Biochemist: The target is an HTH arsR-type domain-containing protein from Mesorhizobium: MDARVIKALACESRLKILDFLNWPELYFADVPNARQTGLTNKLICGRLGITQESVSLHMRWLTEARLVSATKVGTRVFYKRNEAGIDEAINSLCEILQKQP

The starting nanobody is: EVQLVESGGGLVQPGGSLRLSCAASGFTSRIGPMAWYRQAPGKGRELVAGISRAGFTIYADSVKGRFTISRDNAKNTLYLQMNSLRPEDTAVYYCAAARQRPEDSGTVYDYWGQGTLVTVSS

A model of the two together, with the target as the first chain:
Amino acid sequence: MDARVIKALACESRLKILDFLNWPELYFADVPNARQTGLTNKLICGRLGITQESVSLHMRWLTEARLVSATKVGTRVFYKRNEAGIDEAINSLCEILQKQP
Amino acid sequence: EVQLVESGGGLVQPGGSLRLSCAASGFTSRIGPMAWYRQAPGKGRELVAGISRAGFTIYADSVKGRFTISRDNAKNTLYLQMNSLRPEDTAVYYCAAARQRPEDSGTVYDYWGQGTLVTVSS
């Protein structure tokens, strides 16, 4: 089991960020194509009400755990769910708990 | 397949309160976020409030502080507590739900109820 996944999930702010990425149409309805494009630090910062520096640290936790991916387009970074990393994390947890996914 | 049935609408005086309910039935284990929308005569359908499965909420500016959305995941029921009602709140209120979906850029909400009428007038 990769401890980075467990540590990344052990934070309310990071769980909220994952929910933003799960449902961009709910949280960012006024942002066109947010699901396809991804979310920026500024959007996440605005919804959470914390500093951009704090969001950057949270996003590093999530990307190092491979739960989130970052794509640079020009000078901006867009964050999305990392479906492969999430699948790996679920499978690993299911093996540890002796439960089929 | 998921079916949504709204209830609790009616006629109420300005300043009054109503509580809407939306019961979800069928294959409900895949329901993600739920929301209330409303449509006034001659207008488009607009978001009133939304709530994720984890309980995080969002509200239209016009209802903040007056309306409260909640959900009971065990009963698969969505609620809207509407306080301090105004004539402008008169509309048909719809319950909506999204399933966990593949990467499809279509509509957010897959399932809609038939609506419940709320009339706010003296």
């Amino acid at each position: 089991m990769d401890a980075r996944v467990i540590k990344a999930l052990a934070c309310e702010s990071r769980l909220k960020i994952l929910d933003f990425l799960n449902w961009p149409e709910l949280y960012f309805a006024d942002v066109p194509n947010a699901r396809q494009t991804g979310l920026t630090n500024k959007l996440i910062c605005g919804r959470l009400g914390i500093t951009q520096e704090s969001v950057s640290l949270h996003m590093r936790w999530l990307t190092e755990a491979r739960l989130v991916s970052a794509t640079k387009v020009g000078t901006r970074v867009f964050y999305k769910r990392n479906e492969a990393g999430i699948d790996e994390a679920i499978n690993s947890l299911c093996e540890i708990l002796q439960k089929q996914p | 397949e998921v079916q949504l049935v709204e209830s609790g609408g009616g006629l109420v005086q300005p300043g009054g309160s109503l509580r809407l309910s939306c019961a979800a039935s069928g294959f409900t284990s895949r329901i993600g976020p739920m929301a209330w929308y409303r449509q006034a005569p001659g207008k488009g359908r607009e978001l009133v409030a939304g709530i994720s499965r984890a309980g995080f909420t969002i509200y239209a500016d016009s209802v903040k502080g007056r309306f409260t959305i909640s959900r009971d995941n065990a009963k698969n029921t969505l609620y809207l507590q509407m306080n301090s009602l105004r004539p402008e709140d008169t509309a048909v209120y719809y319950c909506a739900a999204a399933r966990q979906r593949p990467e499809d850029s279509g509509t957010v909400y897959d399932y809609w109820g038939q609506g419940t009428l709320v009339t706010v007038s003296s």

Structural biologist: Every structure and outcome here reflects a computed prediction of the interface, not a laboratory measurement.

Biochemist: Numbering sequentially along each chain, does the binder change S52->R + V108->I favour or disfavour binding?

Structural biologist: It is predicted to disfavour binding strongly. In the starting binder, S52 in CDR2 hydrogen-bonds to target D19, and V108 in CDR3 rests against target E25. This candidate cannot be placed reliably, and the pair alone does not tell us which replacement is responsible.

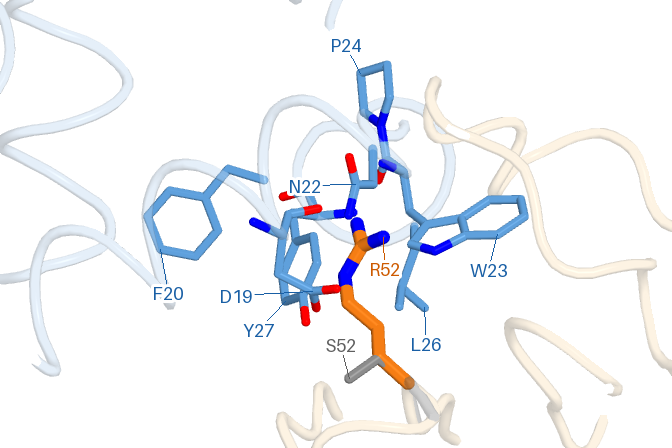
S52->R laid onto the earlier pose, with the old side chain gray, the new one orange and target residues including D19, W23 and Y27 blue. Throughout, dashed lines are the polar contacts of just the one model drawn; the description keeps to bonds found in a majority of the models.

Biochemist: Is V108->P enhancing, neutral or detrimental for affinity?

Structural biologist: Neutral, by prediction. Proline touches target E25 as valine does, so one compact nonpolar side chain seems to substitute for another. The starting design remains the current lead.

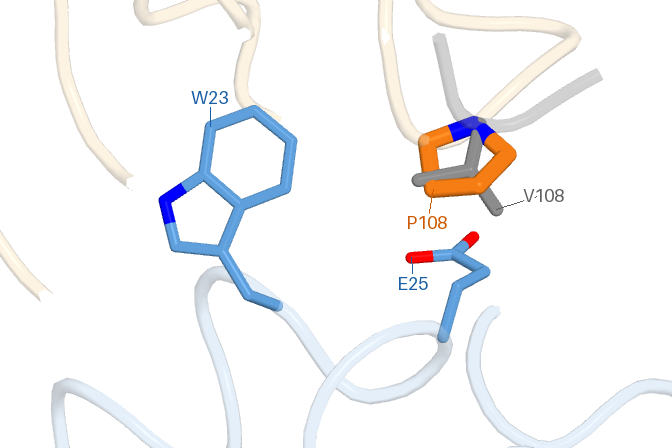
V108->P beside target W23 and E25.

Biochemist: Is S52->R alone a stronger or weaker binder than the current lead?

Structural biologist: A much weaker one, as modelled. Replacing the serine that bonds to target D19 is enough to leave the binding mode uncertain. Arginine might seem a natural partner for aspartate, but it is probably too long for a space that suits a small hydroxyl.

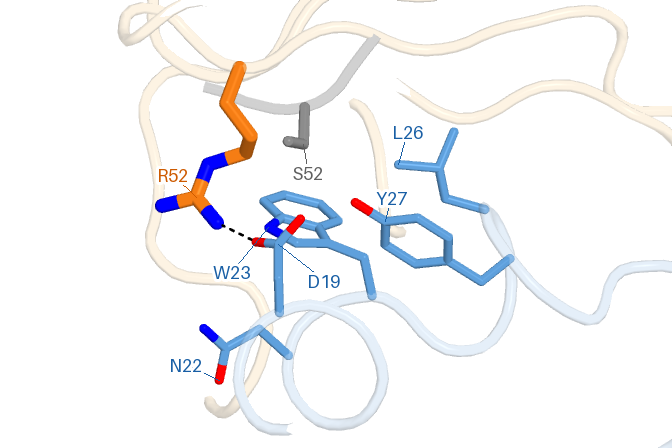
S52->R with target D19, N22, W23, L26 and Y27.

Biochemist: Will S105->T let the binder engage the target more strongly?

Structural biologist: No, it is expected to bind about as strongly. This CDR3 serine only grazes target Q36, and threonine makes no lasting contact, so the extra methyl group appears to have nothing to work with. Serine stays.

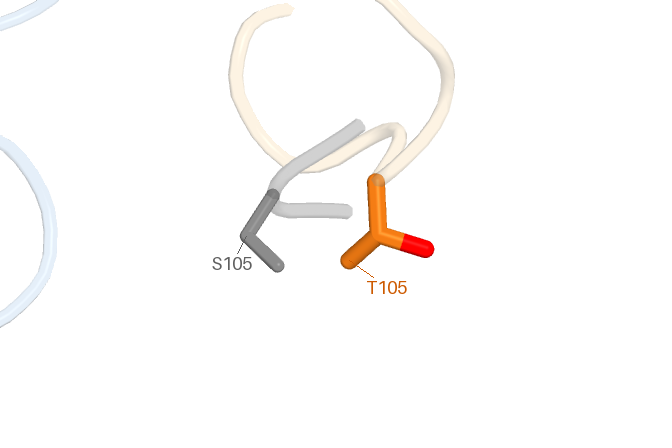
S105->T with the old binder laid onto the new pose and no target residue close enough to draw.

Biochemist: Does F56->R reduce binding?

Structural biologist: Yes, predicted binding falls sharply. F56 in CDR2 lies against target K16, D19 and Y27, whereas the arginine candidate has no dependable placement. Even charged residues offer carbon surfaces for a ring to cover, and a flexible cation presumably covers them poorly.

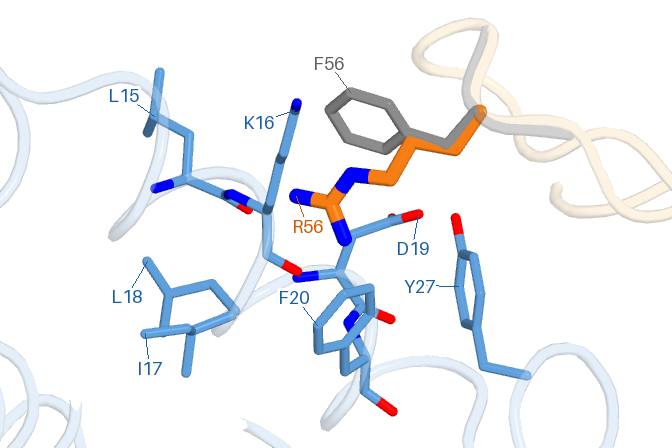
F56->R laid onto the earlier pose, with target residues including K16, D19 and Y27.

Biochemist: Does I58->W favour or disfavour binding?

Structural biologist: It disfavours binding in the prediction. I58 in CDR2 nestles against target L26, Y27 and R47, and with tryptophan the arrangement becomes uncertain. Both side chains are hydrophobic, so the bulk or shape of the indole is the likelier problem.

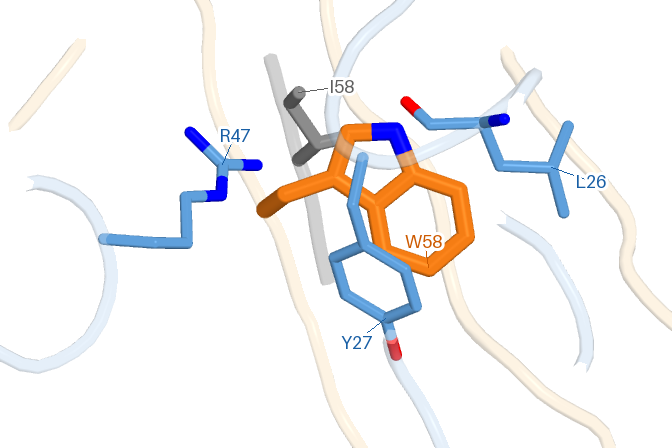
I58->W near target L26, Y27 and R47.

Biochemist: How would you classify the effect of F56->E on affinity?

Structural biologist: Detrimental, as computed. The ring that meets target K16, D19 and Y27 is gone, and no convincing complex emerges. Glutamate could in principle pair with that lysine, but it would also approach the aspartate. With both charges faring poorly, I infer that nonpolar surface matters here.

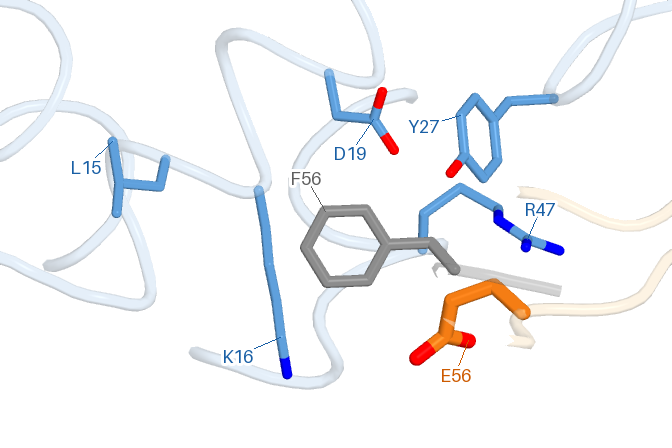
F56->E with target L15, K16, D19, Y27 and R47.

Biochemist: Which better describes I58->V, a stronger binder or a weaker one?

Structural biologist: A stronger one by prediction, and it becomes the current lead. Valine keeps the contacts with target L26 and Y27 but loses R47. Elsewhere, binder R101 comes near target R81, a pairing of like charges that should not help. The contacts do not explain the gain, though a smaller side chain may seat more easily, which would fit the tryptophan result.

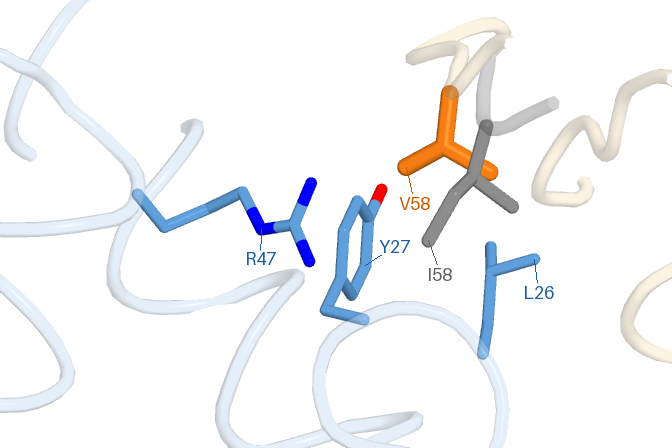
I58->V near target L26, Y27 and R47.

Biochemist: With V58 in place, will F56->V + P102->N strengthen engagement?

Structural biologist: No, modelled binding is far weaker. In the current lead, F56 covers target L15, K16, D19 and Y27, while P102 in CDR3 just brushes target R35. The candidate's position is unresolved. I suspect the lost ring, but neither replacement is isolated.

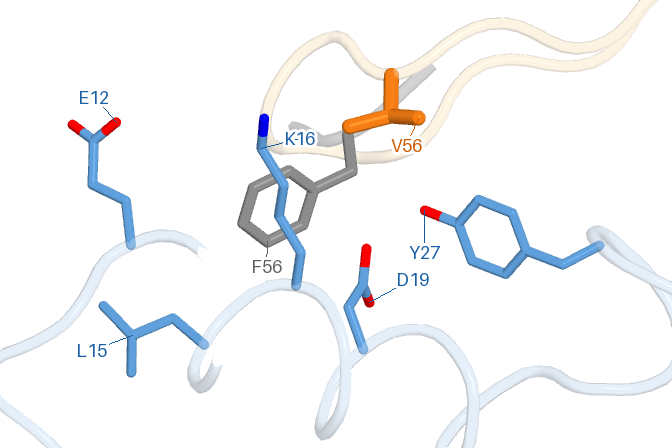
F56->V with target E12, L15, K16, D19 and Y27.

Biochemist: Does T107->K reduce binding?

Structural biologist: No, predicted binding holds. Neither residue at this CDR3 position keeps a contact with the target, so the added positive charge apparently finds no partner. The current lead keeps threonine.

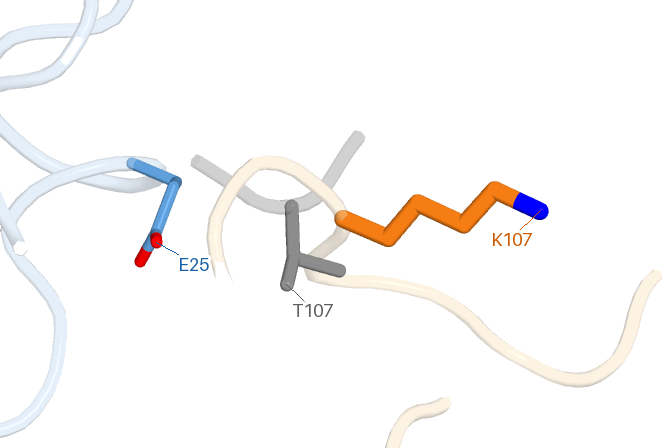
T107->K shown with target E25.

Biochemist: Is S52->Y favourable or unfavourable for binding?

Structural biologist: Very unfavourable, according to the prediction. Serine's hydrogen bond to target D19 gives way to a complex with no trustworthy geometry. Tyrosine also has a hydroxyl, but carries it much farther from the backbone on a rigid ring, which probably crowds the site.

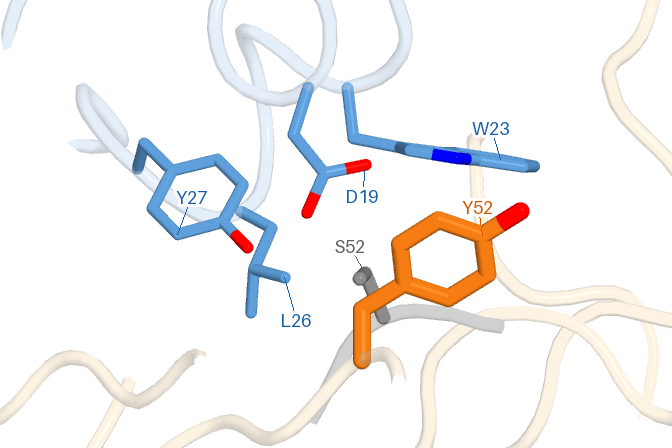
S52->Y among target D19, W23, L26 and Y27.

Biochemist: Is G50->I + F56->I enhancing, neutral or detrimental?

Structural biologist: Severely detrimental to computed affinity. G50 in CDR2 sits at the very edge of contact with target L26, so this pair adds bulk there while removing the ring from target L15, K16, D19 and Y27. The candidate cannot be positioned with confidence, and either change could contribute.

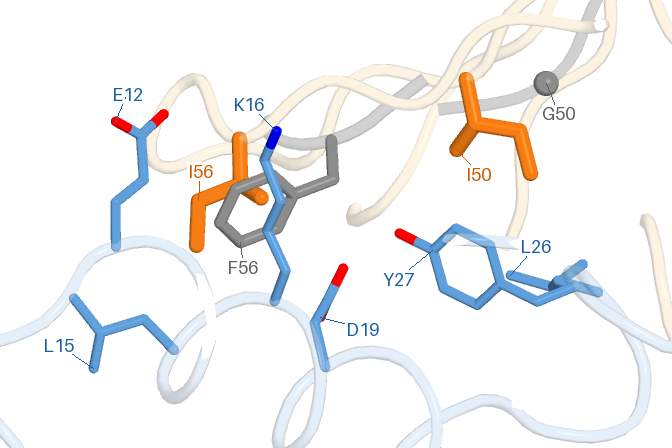
G50->I + F56->I with target residues including K16, D19, L26 and Y27.

Biochemist: Is F56->I alone stronger or weaker than the current lead?

Structural biologist: Weaker, as predicted. Isoleucine still meets target K16 and Y27 but loses L15 and D19. The binder shifts, bringing its A98 against target W23 and its R101 away from target R81. Hydrophobicity alone seems unable to replace the ring's breadth. The loss is milder than with the pair, suggesting that G50->I adds harm in that combination.

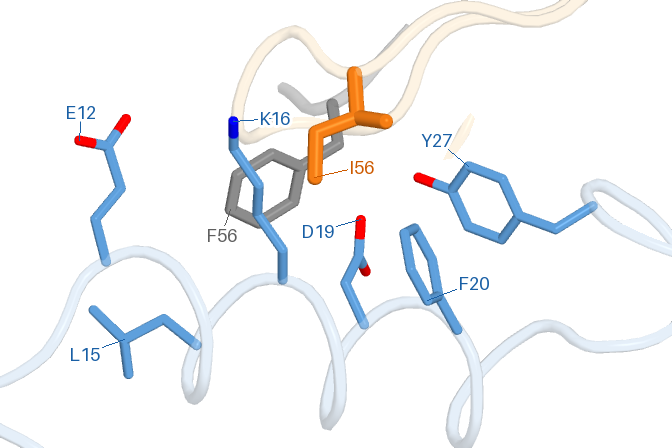
F56->I with target residues including L15, K16, D19 and Y27.

Biochemist: Will V108->L let the binder engage more strongly?

Structural biologist: Yes, far more strongly in the prediction. With V58 present, binder V108 has no persistent target contact, whereas leucine reaches target W23, E25 and L26. Its extra length plausibly bridges a gap to that largely hydrophobic patch, which valine and proline do not span. This candidate, carrying V58 and L108, becomes the current lead.

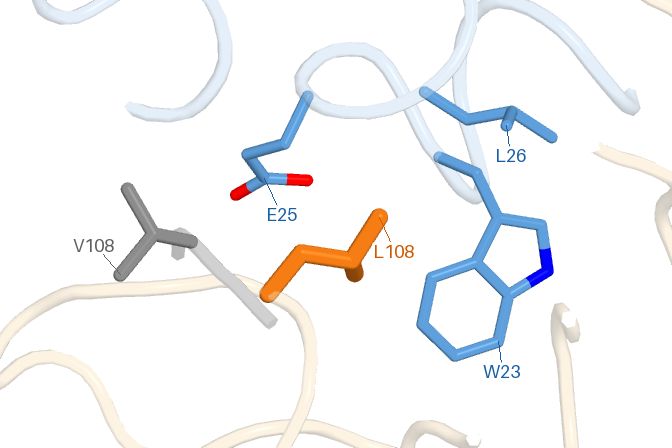
V108->L beside target W23, E25 and L26.

Biochemist: Does S52->Q + A54->L reduce binding?

Structural biologist: Yes, a large reduction is predicted. Binder S52 now hydrogen-bonds to target D19 and Y27. Glutamine keeps only the D19 bond, while pressing against target D19, W23, L26 and Y27. Nearby in CDR2, A54 skims target D19, and leucine there finds no stable contact. Glutamine's added contacts may mean crowding, consistent with arginine and tyrosine, but A54->L could share the blame.

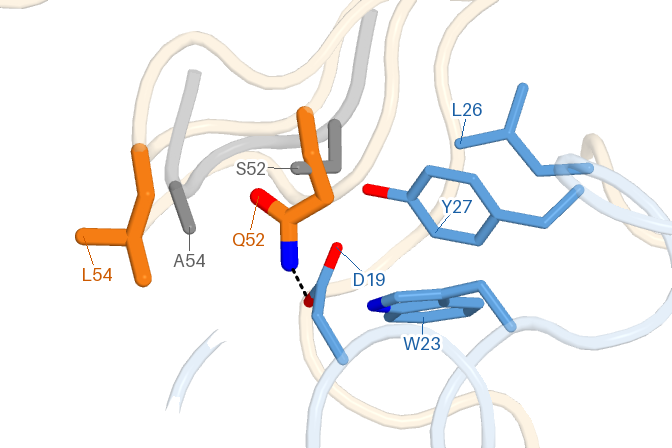
S52->Q + A54->L with target D19, W23, L26 and Y27.

Biochemist: Does R99->W + P102->I favour or disfavour binding?

Structural biologist: It is expected to disfavour it. In the current lead's CDR3, R99 lightly touches target W23 and P102 lies against it. Afterwards, the new tryptophan has no consistent partner and the isoleucine merely grazes target R35. Proline rings often sit well on aromatic faces, so losing that contact may matter, although the two effects cannot be separated.

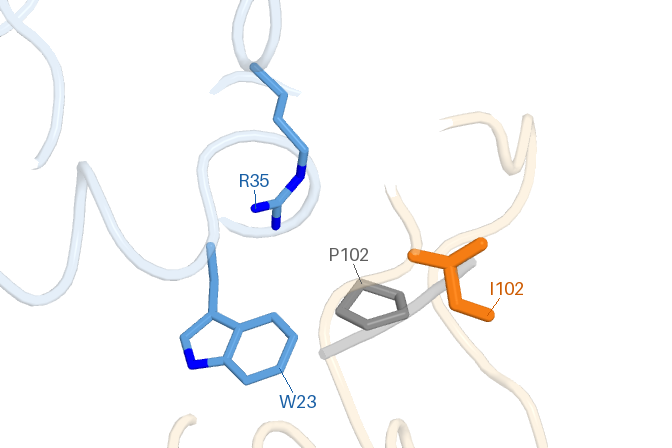
P102->I with target W23 and R35.

Biochemist: How would you classify E103->R?

Structural biologist: Neutral for modelled affinity. Neither glutamate nor arginine at this CDR3 position engages the target steadily, which probably explains why a charge reversal matters so little. The current lead is unchanged.

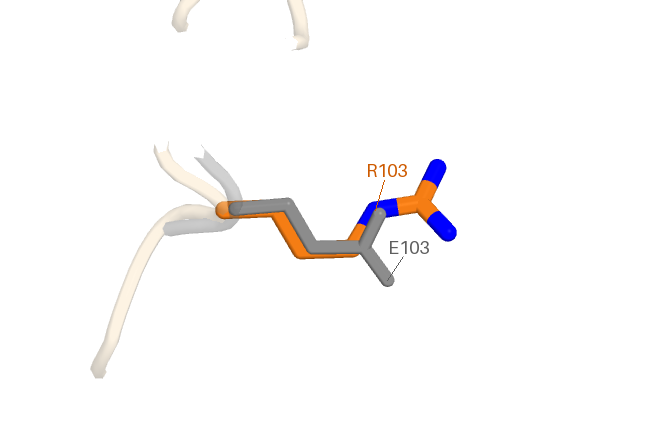
E103->R with no target residue close enough to draw.

Biochemist: Does T57->S + Y109->F make a stronger binder or a weaker one?

Structural biologist: A stronger one, as computed, and both replacements join the current lead. In CDR2, T57 has no regular contact, while serine just reaches target Y27. In CDR3, residue 109 brushes target L26 with or without its hydroxyl.

The neighbours change more. Binder F56 trades packing against target Y27 for a backbone hydrogen bond to it, binder V58 gains contact with target L26, and binder S52 loses its bond to target Y27. A small resettling of CDR2 may underlie the gain, but neither replacement can take the credit alone.

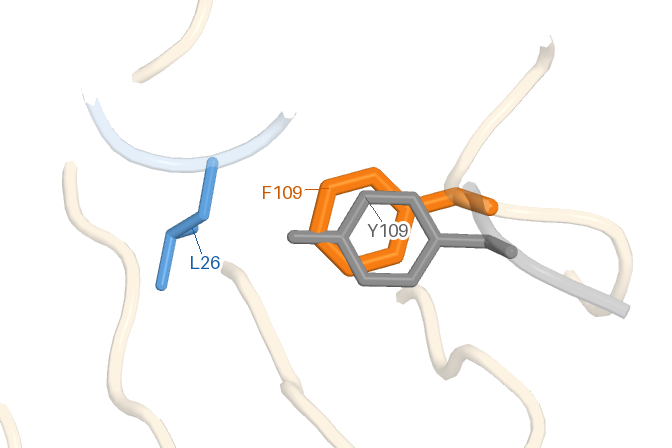
Y109->F beside target L26.

Biochemist: On this background, does F56->R reduce binding?

Structural biologist: Yes, predicted binding drops steeply, so phenylalanine stays. Here it covers target L15, K16 and D19 and makes the backbone hydrogen bond to target Y27. Arginine has the same backbone groups, yet yields no reliable complex, suggesting that the ring is what holds this part of the loop against the target.

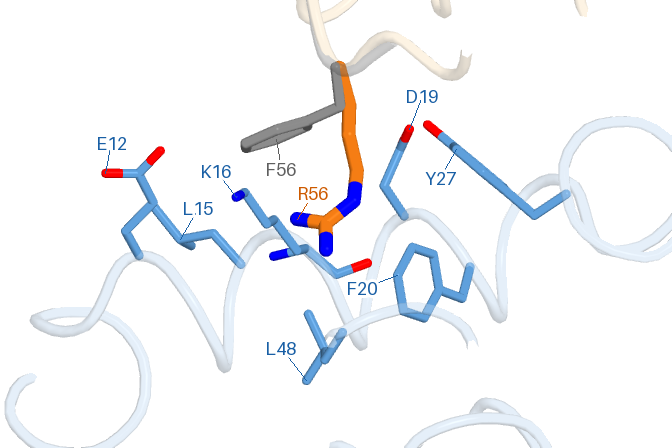
F56->R laid onto the earlier pose, with target residues including L15, K16, D19 and Y27.

Biochemist: Which candidate is best overall?

Structural biologist: The one carrying T57->S + I58->V + V108->L + Y109->F. It is predicted to bind far better than the start, with a confidently modelled interface. Its sequence is: EVQLVESGGGLVQPGGSLRLSCAASGFTSRIGPMAWYRQAPGKGRELVAGISRAGFSVYADSVKGRFTISRDNAKNTLYLQMNSLRPEDTAVYYCAAARQRPEDSGTLFDYWGQGTLVTVSS

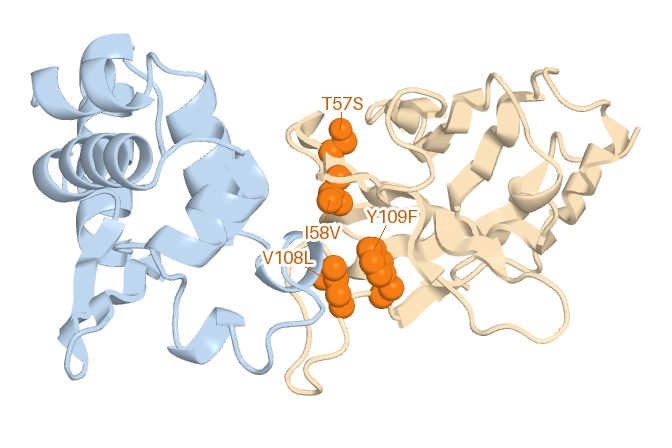
The whole final complex, with the target pale blue, the binder pale orange and side chains that differ from the start as orange spheres.

Biochemist: What does this target want from a binder?

Structural biologist: The predictions favour closely fitted nonpolar contacts around a small polar anchor. In CDR2, that means serine at 52 bonding to target D19, phenylalanine at 56 covering the helical target residues L15, K16 and D19, and a compact valine at 58 against target L26. The target's loop residue W23 is met by binder P33 in CDR1 and by P102 and L108 in CDR3, with leucine long enough to reach target E25 and L26 as well. Binder S57 and F109 are favoured as a pair.

The predictions argue against bulky residues at binder positions 52 and 58, and probably 50, and against charged or smaller aliphatic side chains at 56. Keeping binder P102 looks prudent, though it is only ever replaced alongside another residue. The replacements at binder positions 103, 105 and 107, which have little or no contact with the target, offer no predicted gain.